User: The target is the response regulatory domain of NtrC, a DNA-binding transcriptional regulator from Bradyrhizobium sp. Its site spans helices and an adjoining loop, and the binder is a nanobody.

Target sequence: SILVADDDTAIRTVLNQALSRAGYEVRLTGNAATLWRWVSQGEGDLVITDVVMPDENAFDLLPRIKKMRPNLPVIVMSAQNTFMTAIRPSERGAYEYLPKPFDLKELITIVGRAL

Starting nanobody: EVQLLESGGGLVQAGDSLRLSCAASGRTSGILAMGWFRQAPGKEREFVAAIILALGSTYYADSVKGRFTISRDNAKNTVYLQMNSLKPEDTAIYYCAADVLISDFDVPSEGDYDYWGQGTQVTVSS

This is the structural model for those sequences.
Amino acid sequence: SILVADDDTAIRTVLNQALSRAGYEVRLTGNAATLWRWVSQGEGDLVITDVVMPDENAFDLLPRIKKMRPNLPVIVMSAQNTFMTAIRPSERGAYEYLPKPFDLKELITIVGRAL
Amino acid sequence: EVQLLESGGGLVQAGDSLRLSCAASGRTSGILAMGWFRQAPGKEREFVAAIILALGSTYYADSVKGRFTISRDNAKNTVYLQMNSLKPEDTAIYYCAADVLISDFDVPSEGDYDYWGQGTQVTVSS
Repeated sequence: SILVADDDTAIRTVLNQALSRAGYEVRLTGNAATLWRWVSQGEGDLVITDVVMPDENAFDLLPRIKKMRPNLPVIVMSAQNTFMTAIRPSERGAYEYLPKPFDLKELITIVGRAL
Repeated sequence: EVQLLESGGGLVQAGDSLRLSCAASGRTSGILAMGWFRQAPGKEREFVAAIILALGSTYYADSVKGRFTISRDNAKNTVYLQMNSLKPEDTAIYYCAADVLISDFDVPSEGDYDYWGQGTQVTVSS
């Protein structure tokens, strides 16, 4: 089960299609609150989240996820030209940083490695 | 309903550059990808390039990699195909296409795209 958080409906649709075609079960949300609820309830084997969401930044959320579930891999997606994402994912406990635009085949490869 | 309008075709010399545009209108909110196909006389329509609008991810046929660049302007619902180092074998009718589902990008086919433009002629003379 893969948990996906991104406030852009078109991006959620693209990711749902790509991950489902690769054989993964996907749950999608547009906000950090729902993602946190799923994670805190023990759901999901992998998280894919955008940095910027309407209610909370992924960099604020990631430490809480890693504290509660240290073995849950988190892939963070970011806009290509964002200086605010200069902090390395490994320094914050993220499995991988994936700047947009990214190749969907690259995403599927990373997902397979993380699971 | 989605309408696609291509522009920018013409007659150029080998080695020249040309930029094609495709403007989408109508119910465009469901379009996830846009791309270009081409058809030379007597040949099947073949994939040229595609872009996932929300992500900006791009895909190219091997025959055009390094020479052609697809880009988008989401505010204008428009995609562009910058064609550099044109060769006589690039001569074809170029069709814009739009997809409401994300298809296999390794071997895109015309059957994967839901909407098509009328085509614009590109002729490259030697």

How should I read the comparisons?

Reply: Every structure and outcome here is a computed prediction, with nothing measured in a lab. Each design is built on the running best, initially the starting nanobody, and compared with it. Numbering is sequential along each chain and follows no antibody scheme.

User: Rank A54Y+L55F+I102L against the running best: which binds more strongly?

Reply: In the binder's CDR2, A54 rests against target A10 and I11, and L55 against target I11, K100 and F102. In CDR3, I102 touches target V14 and Q17, with a backbone hydrogen bond to the latter. The running best is predicted to bind more strongly, so it stays. The variant has no reliable pose. Two added aromatic rings may crowd CDR2, but the three mutations' effects cannot be separated here.

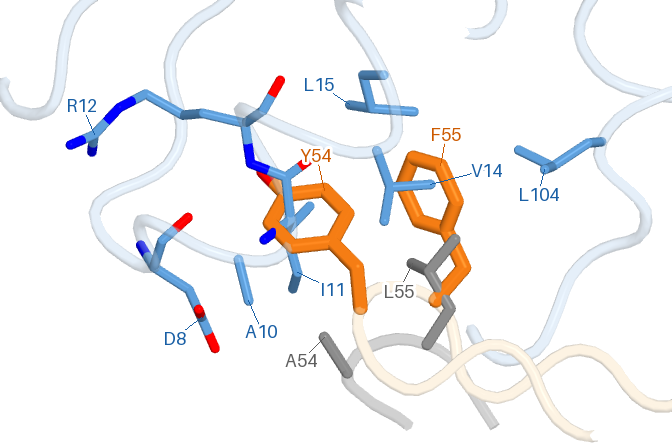
A54Y and L55F are overlaid on the earlier pose near target A10, I11, V14 and L104, with old side chains gray, new ones orange and target residues blue. The close-ups each come from a single predicted structure, whose polar contacts are dashed; only those that persist from model to model count as bonds in the text.

User: What's the verdict on G30D?

Reply: Binder G30 lies in CDR1 and has no lasting contact with the target. The prediction is neutral, with binding about the same, so glycine stays. Aspartate does not engage the target either, which probably explains why the added charge matters little.

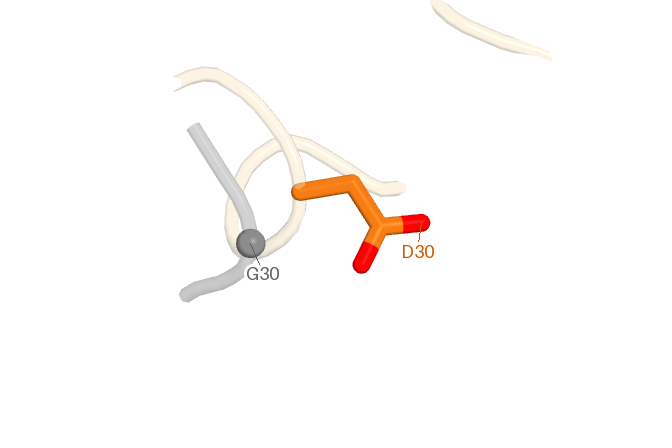
G30D is shown, with no target residue near enough to draw.

User: If the L55D variant were made, what would happen to its grip?

Reply: Binder L55 sits among target I11, K100 and F102. Its grip is expected to loosen, and leucine is kept. The variant cannot be placed with confidence. Those neighbours offer a largely nonpolar surface, including the lysine's carbon chain, so aspartate probably gives up hydrophobic packing while paying to shed water from its charge.

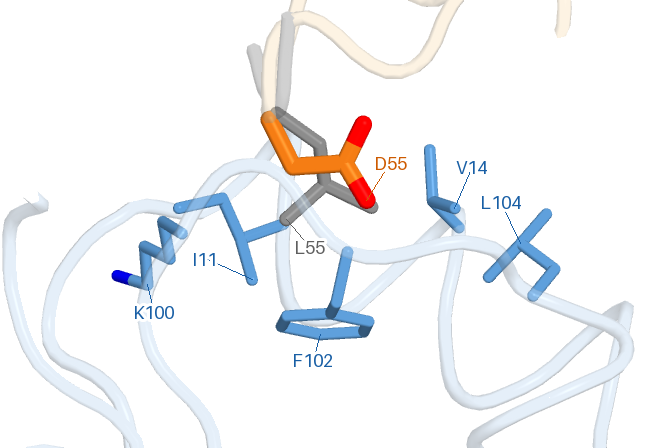
L55D is overlaid on the earlier pose beside target I11, V14, K100, F102 and L104.

User: Say L55Y goes into the binder. Gain, loss, or no real change?

Reply: This replaces the same leucine against target I11, K100 and F102. A large loss is predicted, and the running best stands. No dependable pose emerges, but tyrosine's long, rigid ring and polar hydroxyl may fit poorly in a space that suits a compact, branched side chain.

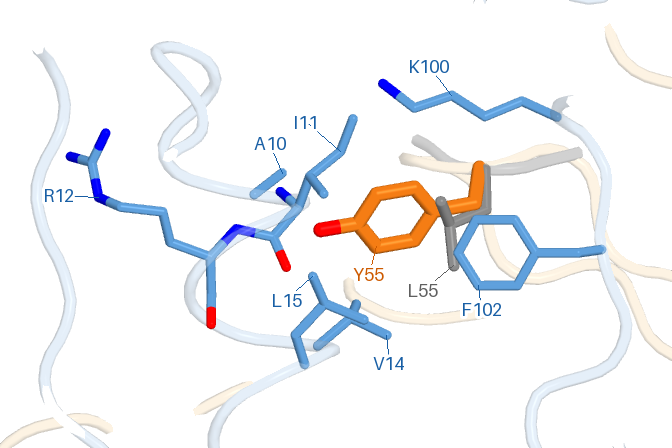
L55Y is overlaid on the earlier pose near target I11, V14, L15, K100 and F102.

User: Which binds more strongly, D106R or the running best?

Reply: Binder D106, in CDR3, lies against target K105 and forms a salt bridge with it. The running best is computed to be stronger and is retained. The variant's placement is uncertain. Arginine would put a positive charge beside that positive lysine, so repulsion is a plausible cause.

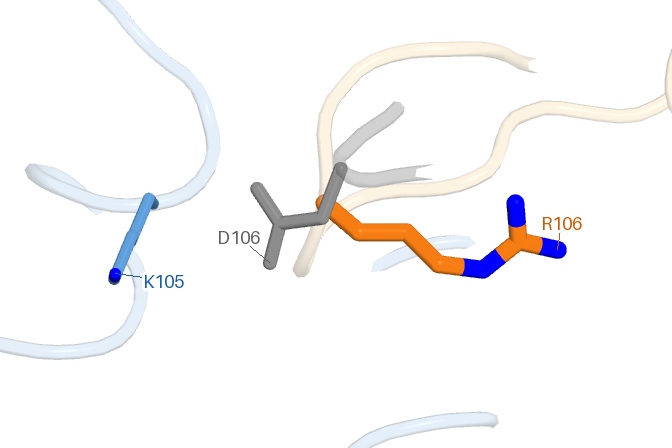
D106R is shown with target K105.

User: How does Y59D fare?

Reply: Binder Y59, in CDR2, hydrogen-bonds to the backbone of target L104. The result is unfavourable, with weaker predicted binding, so tyrosine remains. There is no trustworthy pose to inspect, but aspartate is probably too short to preserve that bond, and it may also be repelled by nearby target D103.

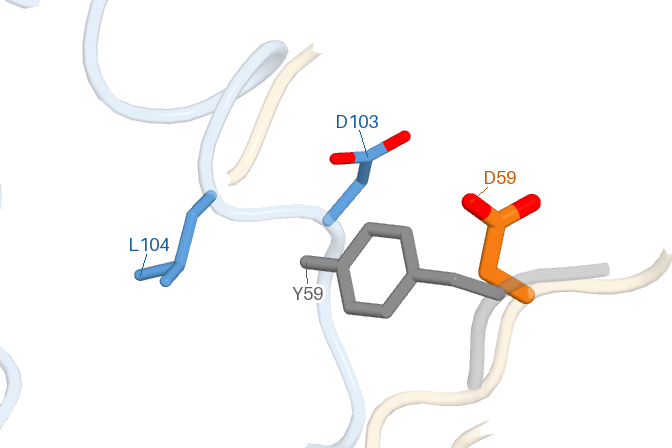
Y59D is shown with target D103 and L104.

User: Would S57N tighten the grip, loosen it, or leave it alone?

Reply: Binder S57, also in CDR2, hydrogen-bonds to the backbone of target F102. The modelled grip loosens greatly, and serine stays. The new contacts are unresolved. Asparagine can form hydrogen bonds too, so the likely problem is geometry: its larger amide may not fit where a small hydroxyl meets the target backbone.

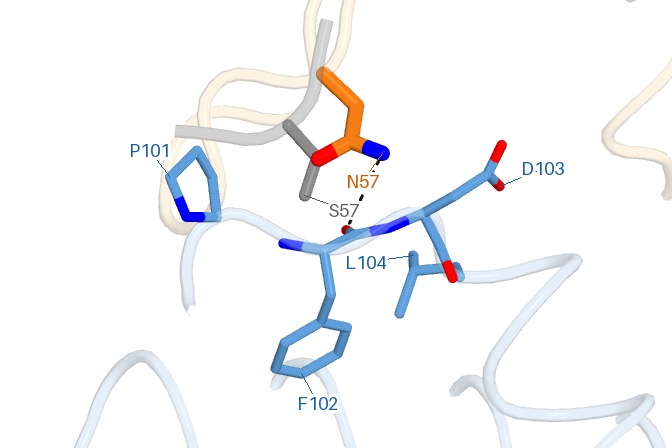
S57N is shown with target P101, F102, D103 and L104.

User: Suppose the binder carries S103P+F105Y+D106Y. Gain, loss, or no real change?

Reply: All three sit in CDR3. Binder S103 hydrogen-bonds through its backbone to target R21, binder F105 touches target L104, and binder D106 has the salt bridge to target K105. A gain is predicted, and this design becomes the running best.

Binder P103 keeps the backbone bond, Y105 touches target L104 and K105, and Y106 lies against target K105 without a salt bridge. Binder I102 also gains contact with target A18 and R21. Proline may steady the loop while the rings cover the lysine's carbon chain, though no single mutation can take the credit. The salt bridge appears dispensable in this combination.

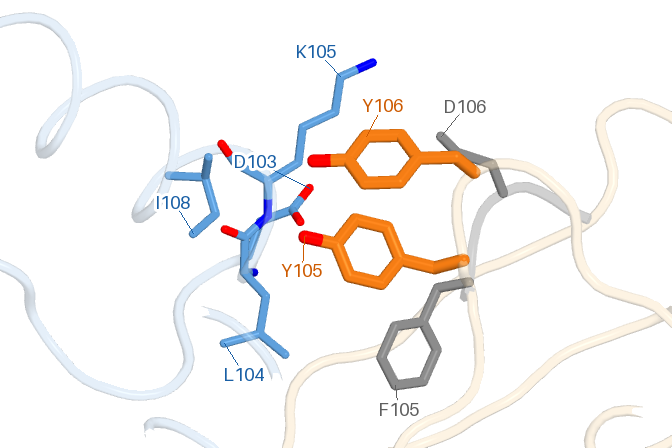
F105Y and D106Y are shown with target D103, L104, K105 and I108.

User: How does L55P rank against the running best?

Reply: Binder L55 still nestles against target I11, K100 and F102. The running best is predicted to bind far more strongly and keeps its place. The variant finds no convincing pose. Proline has less reach than leucine and restricts the backbone, so it may both leave a gap and distort CDR2.

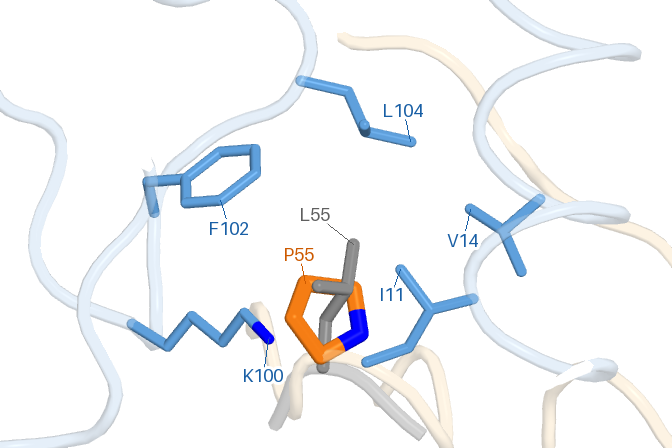
L55P is overlaid on the earlier pose beside target I11, V14, K100, F102 and L104.

User: What's the verdict on Y105F?

Reply: This restores the original phenylalanine where binder Y105 touches target L104 and K105. It is favourable: predicted binding improves, and the new running best carries just S103P+D106Y.

Binder F105 has no persistent target contact in this model, while Y106 gains a hydrogen bond to target D103. Binder L101 and I102 lose their packing against target Q17, and I102 also loses target A18. These shifts do not clearly explain the gain. Still, the reversal suggests that the earlier improvement comes from one or both of the other mutations.

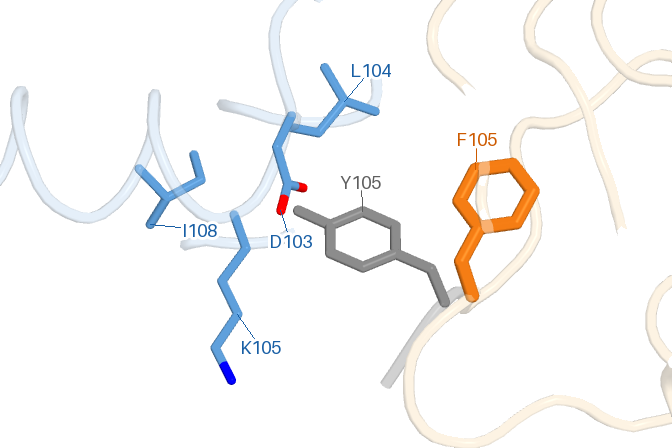
Y105F is shown with target D103, L104, K105 and I108.

User: If L55W were made, how would the grip respond?

Reply: Tryptophan replaces the leucine that meets target I11, K100 and F102. The grip is expected to loosen sharply, so leucine is retained. No pose is secure enough to give contacts. The double ring is probably too bulky, suggesting that hydrophobic character alone is insufficient here.

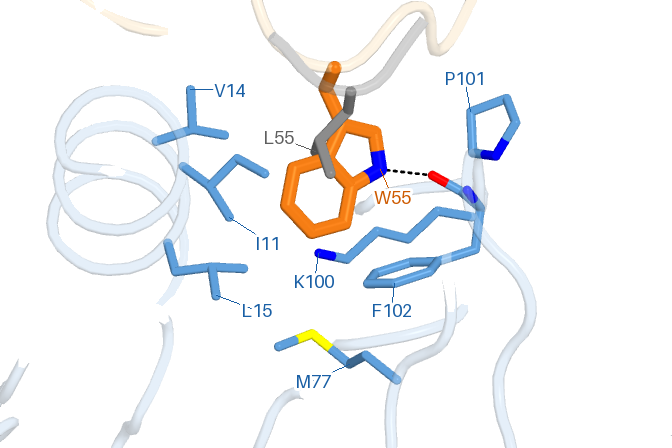
L55W is shown among target I11, V14, L15, M77, K100, P101 and F102.

User: Say L32W+L55E+L101A goes in. Gain, loss, or no real change?

Reply: Binder L32, in CDR1, leans on target T13 and V14. Binder L55 contacts target I11, K100 and F102, while L101 in CDR3 only grazes target Q17. The computed result is a large loss, and none of these is kept. The binding arrangement is uncertain. Glutamate on a nonpolar patch is a reasonable suspect given L55D, but the bulky tryptophan or the shortened CDR3 side chain could contribute.

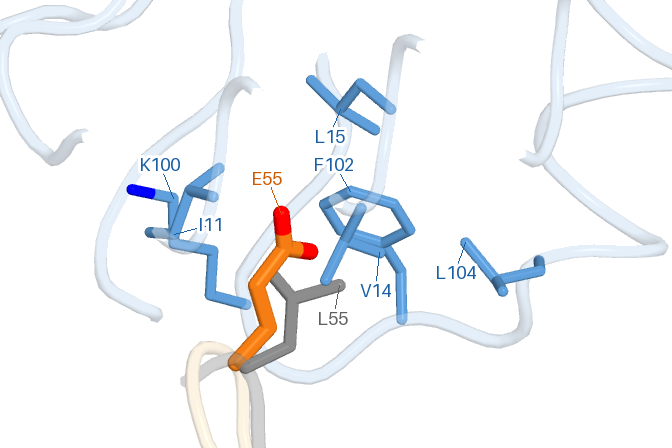
L55E is overlaid on the earlier pose near target I11, V14, K100, F102 and L104.

User: Rank D104G against the running best: which is stronger?

Reply: Binder D104, in CDR3, just brushes target R21. The running best is far stronger in the prediction, so aspartate stays. Glycine is similarly marginal against R21. Binder I102 regains packing with target Q17 and A18, and binder Y106 loses its hydrogen bond to target D103. The contacts do not account for so large a drop. Glycine may make the loop too flexible, or remove a longer-range attraction to the arginine.

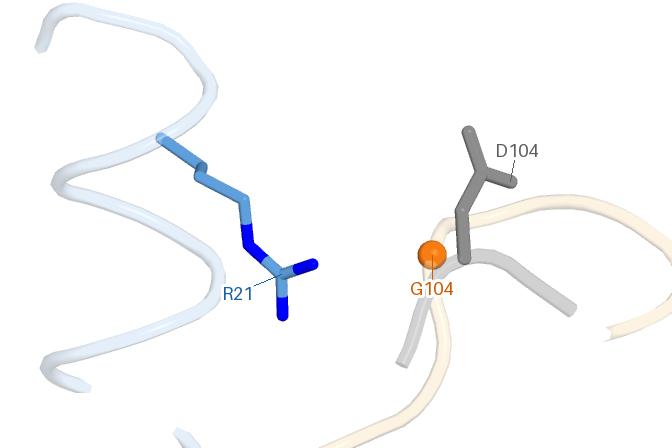
D104G is shown with target R21.

User: What's the verdict on L55F by itself?

Reply: Only the leucine facing target I11, K100 and F102 changes this time. It is strongly unfavourable, with much weaker predicted binding, and the running best holds. The variant has no well-defined pose. Phenylalanine is nonpolar and lacks tyrosine's hydroxyl, so size and shape are the likely problem shared by the aromatic replacements.

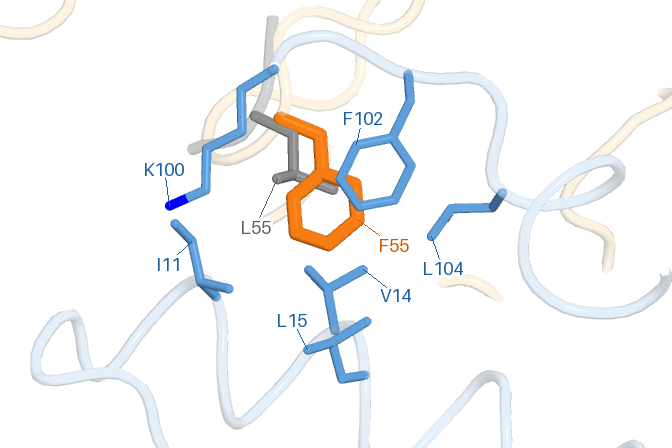
L55F is shown among target I11, V14, L15, K100, F102 and L104.

User: Would D114N tighten the grip, loosen it, or leave it alone?

Reply: Binder D114 lies in CDR3 without any consistent target contact. The predicted grip tightens, and this design becomes the running best. Asparagine also stays off the target. Elsewhere, binder L55 gains packing with target L104, binder Y59 with target K105, and binder I102 with target Q17, while binder Y106 loses its hydrogen bond to target D103. Removing the charge may change how the loops settle, but the contacts give no direct explanation.

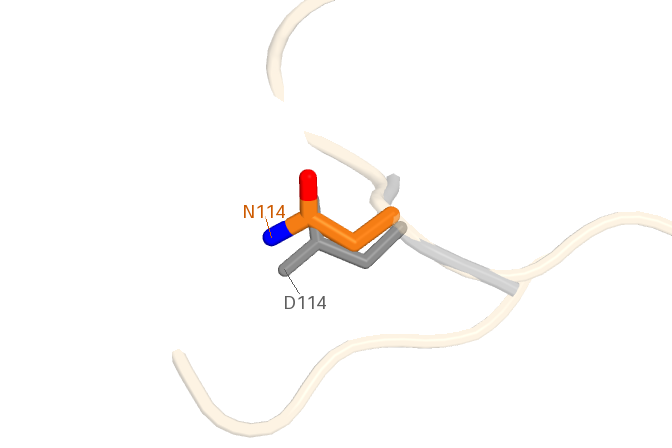
D114N is shown, with no target residue near enough to draw.

User: Which design is best overall?

Reply: It is S103P+D106Y+D114N, which has a confidently modelled interface and is predicted to bind far better than the starting nanobody.

Final sequence: EVQLLESGGGLVQAGDSLRLSCAASGRTSGILAMGWFRQAPGKEREFVAAIILALGSTYYADSVKGRFTISRDNAKNTVYLQMNSLKPEDTAIYYCAADVLIPDFYVPSEGDYNYWGQGTQVTVSS

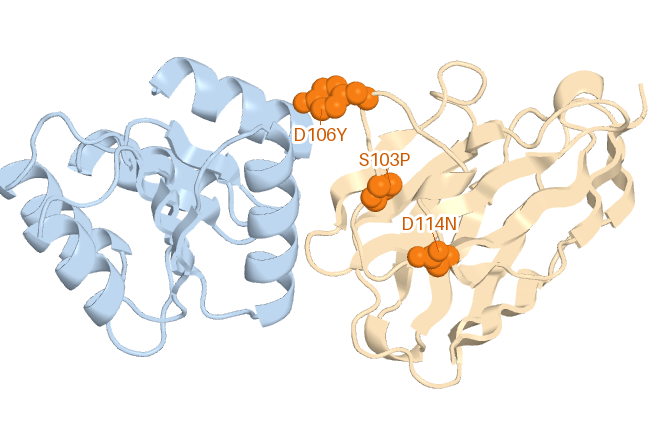
The whole final complex is shown with the target pale blue, the binder pale orange and the side chains of S103P+D106Y+D114N as orange spheres.

User: What does this target want from a binder?

Reply: The predictions favour compact nonpolar side chains over its hydrophobic surface. Binder L32 covers target T13 and V14, I52 covers target V14 and L104, and A54 meets target A10. Binder L55, against target I11, K100, F102 and L104, outperforms every replacement tried, so avoid acidic residues, aromatic rings and proline there.

Along the target loop, they favour well-placed hydroxyls: a small serine at binder 57 for the backbone of target F102, and a long tyrosine at binder 59 for target D103 and the backbone of L104. Asparagine at the former and aspartate at the latter both weaken predicted binding.

In CDR3, binder I102 spans target V14, Q17, A18 and R21, and the backbone of binder I102 and P103 supplies hydrogen bonds to that helix. The binder's aromatic F105 and Y106 cover target L104 and K105, with phenylalanine preferred to tyrosine at 105 and arginine disfavoured at 106. Residues with little or no contact matter too: the predictions favour aspartate over glycine at binder 104, and asparagine over aspartate at binder 114.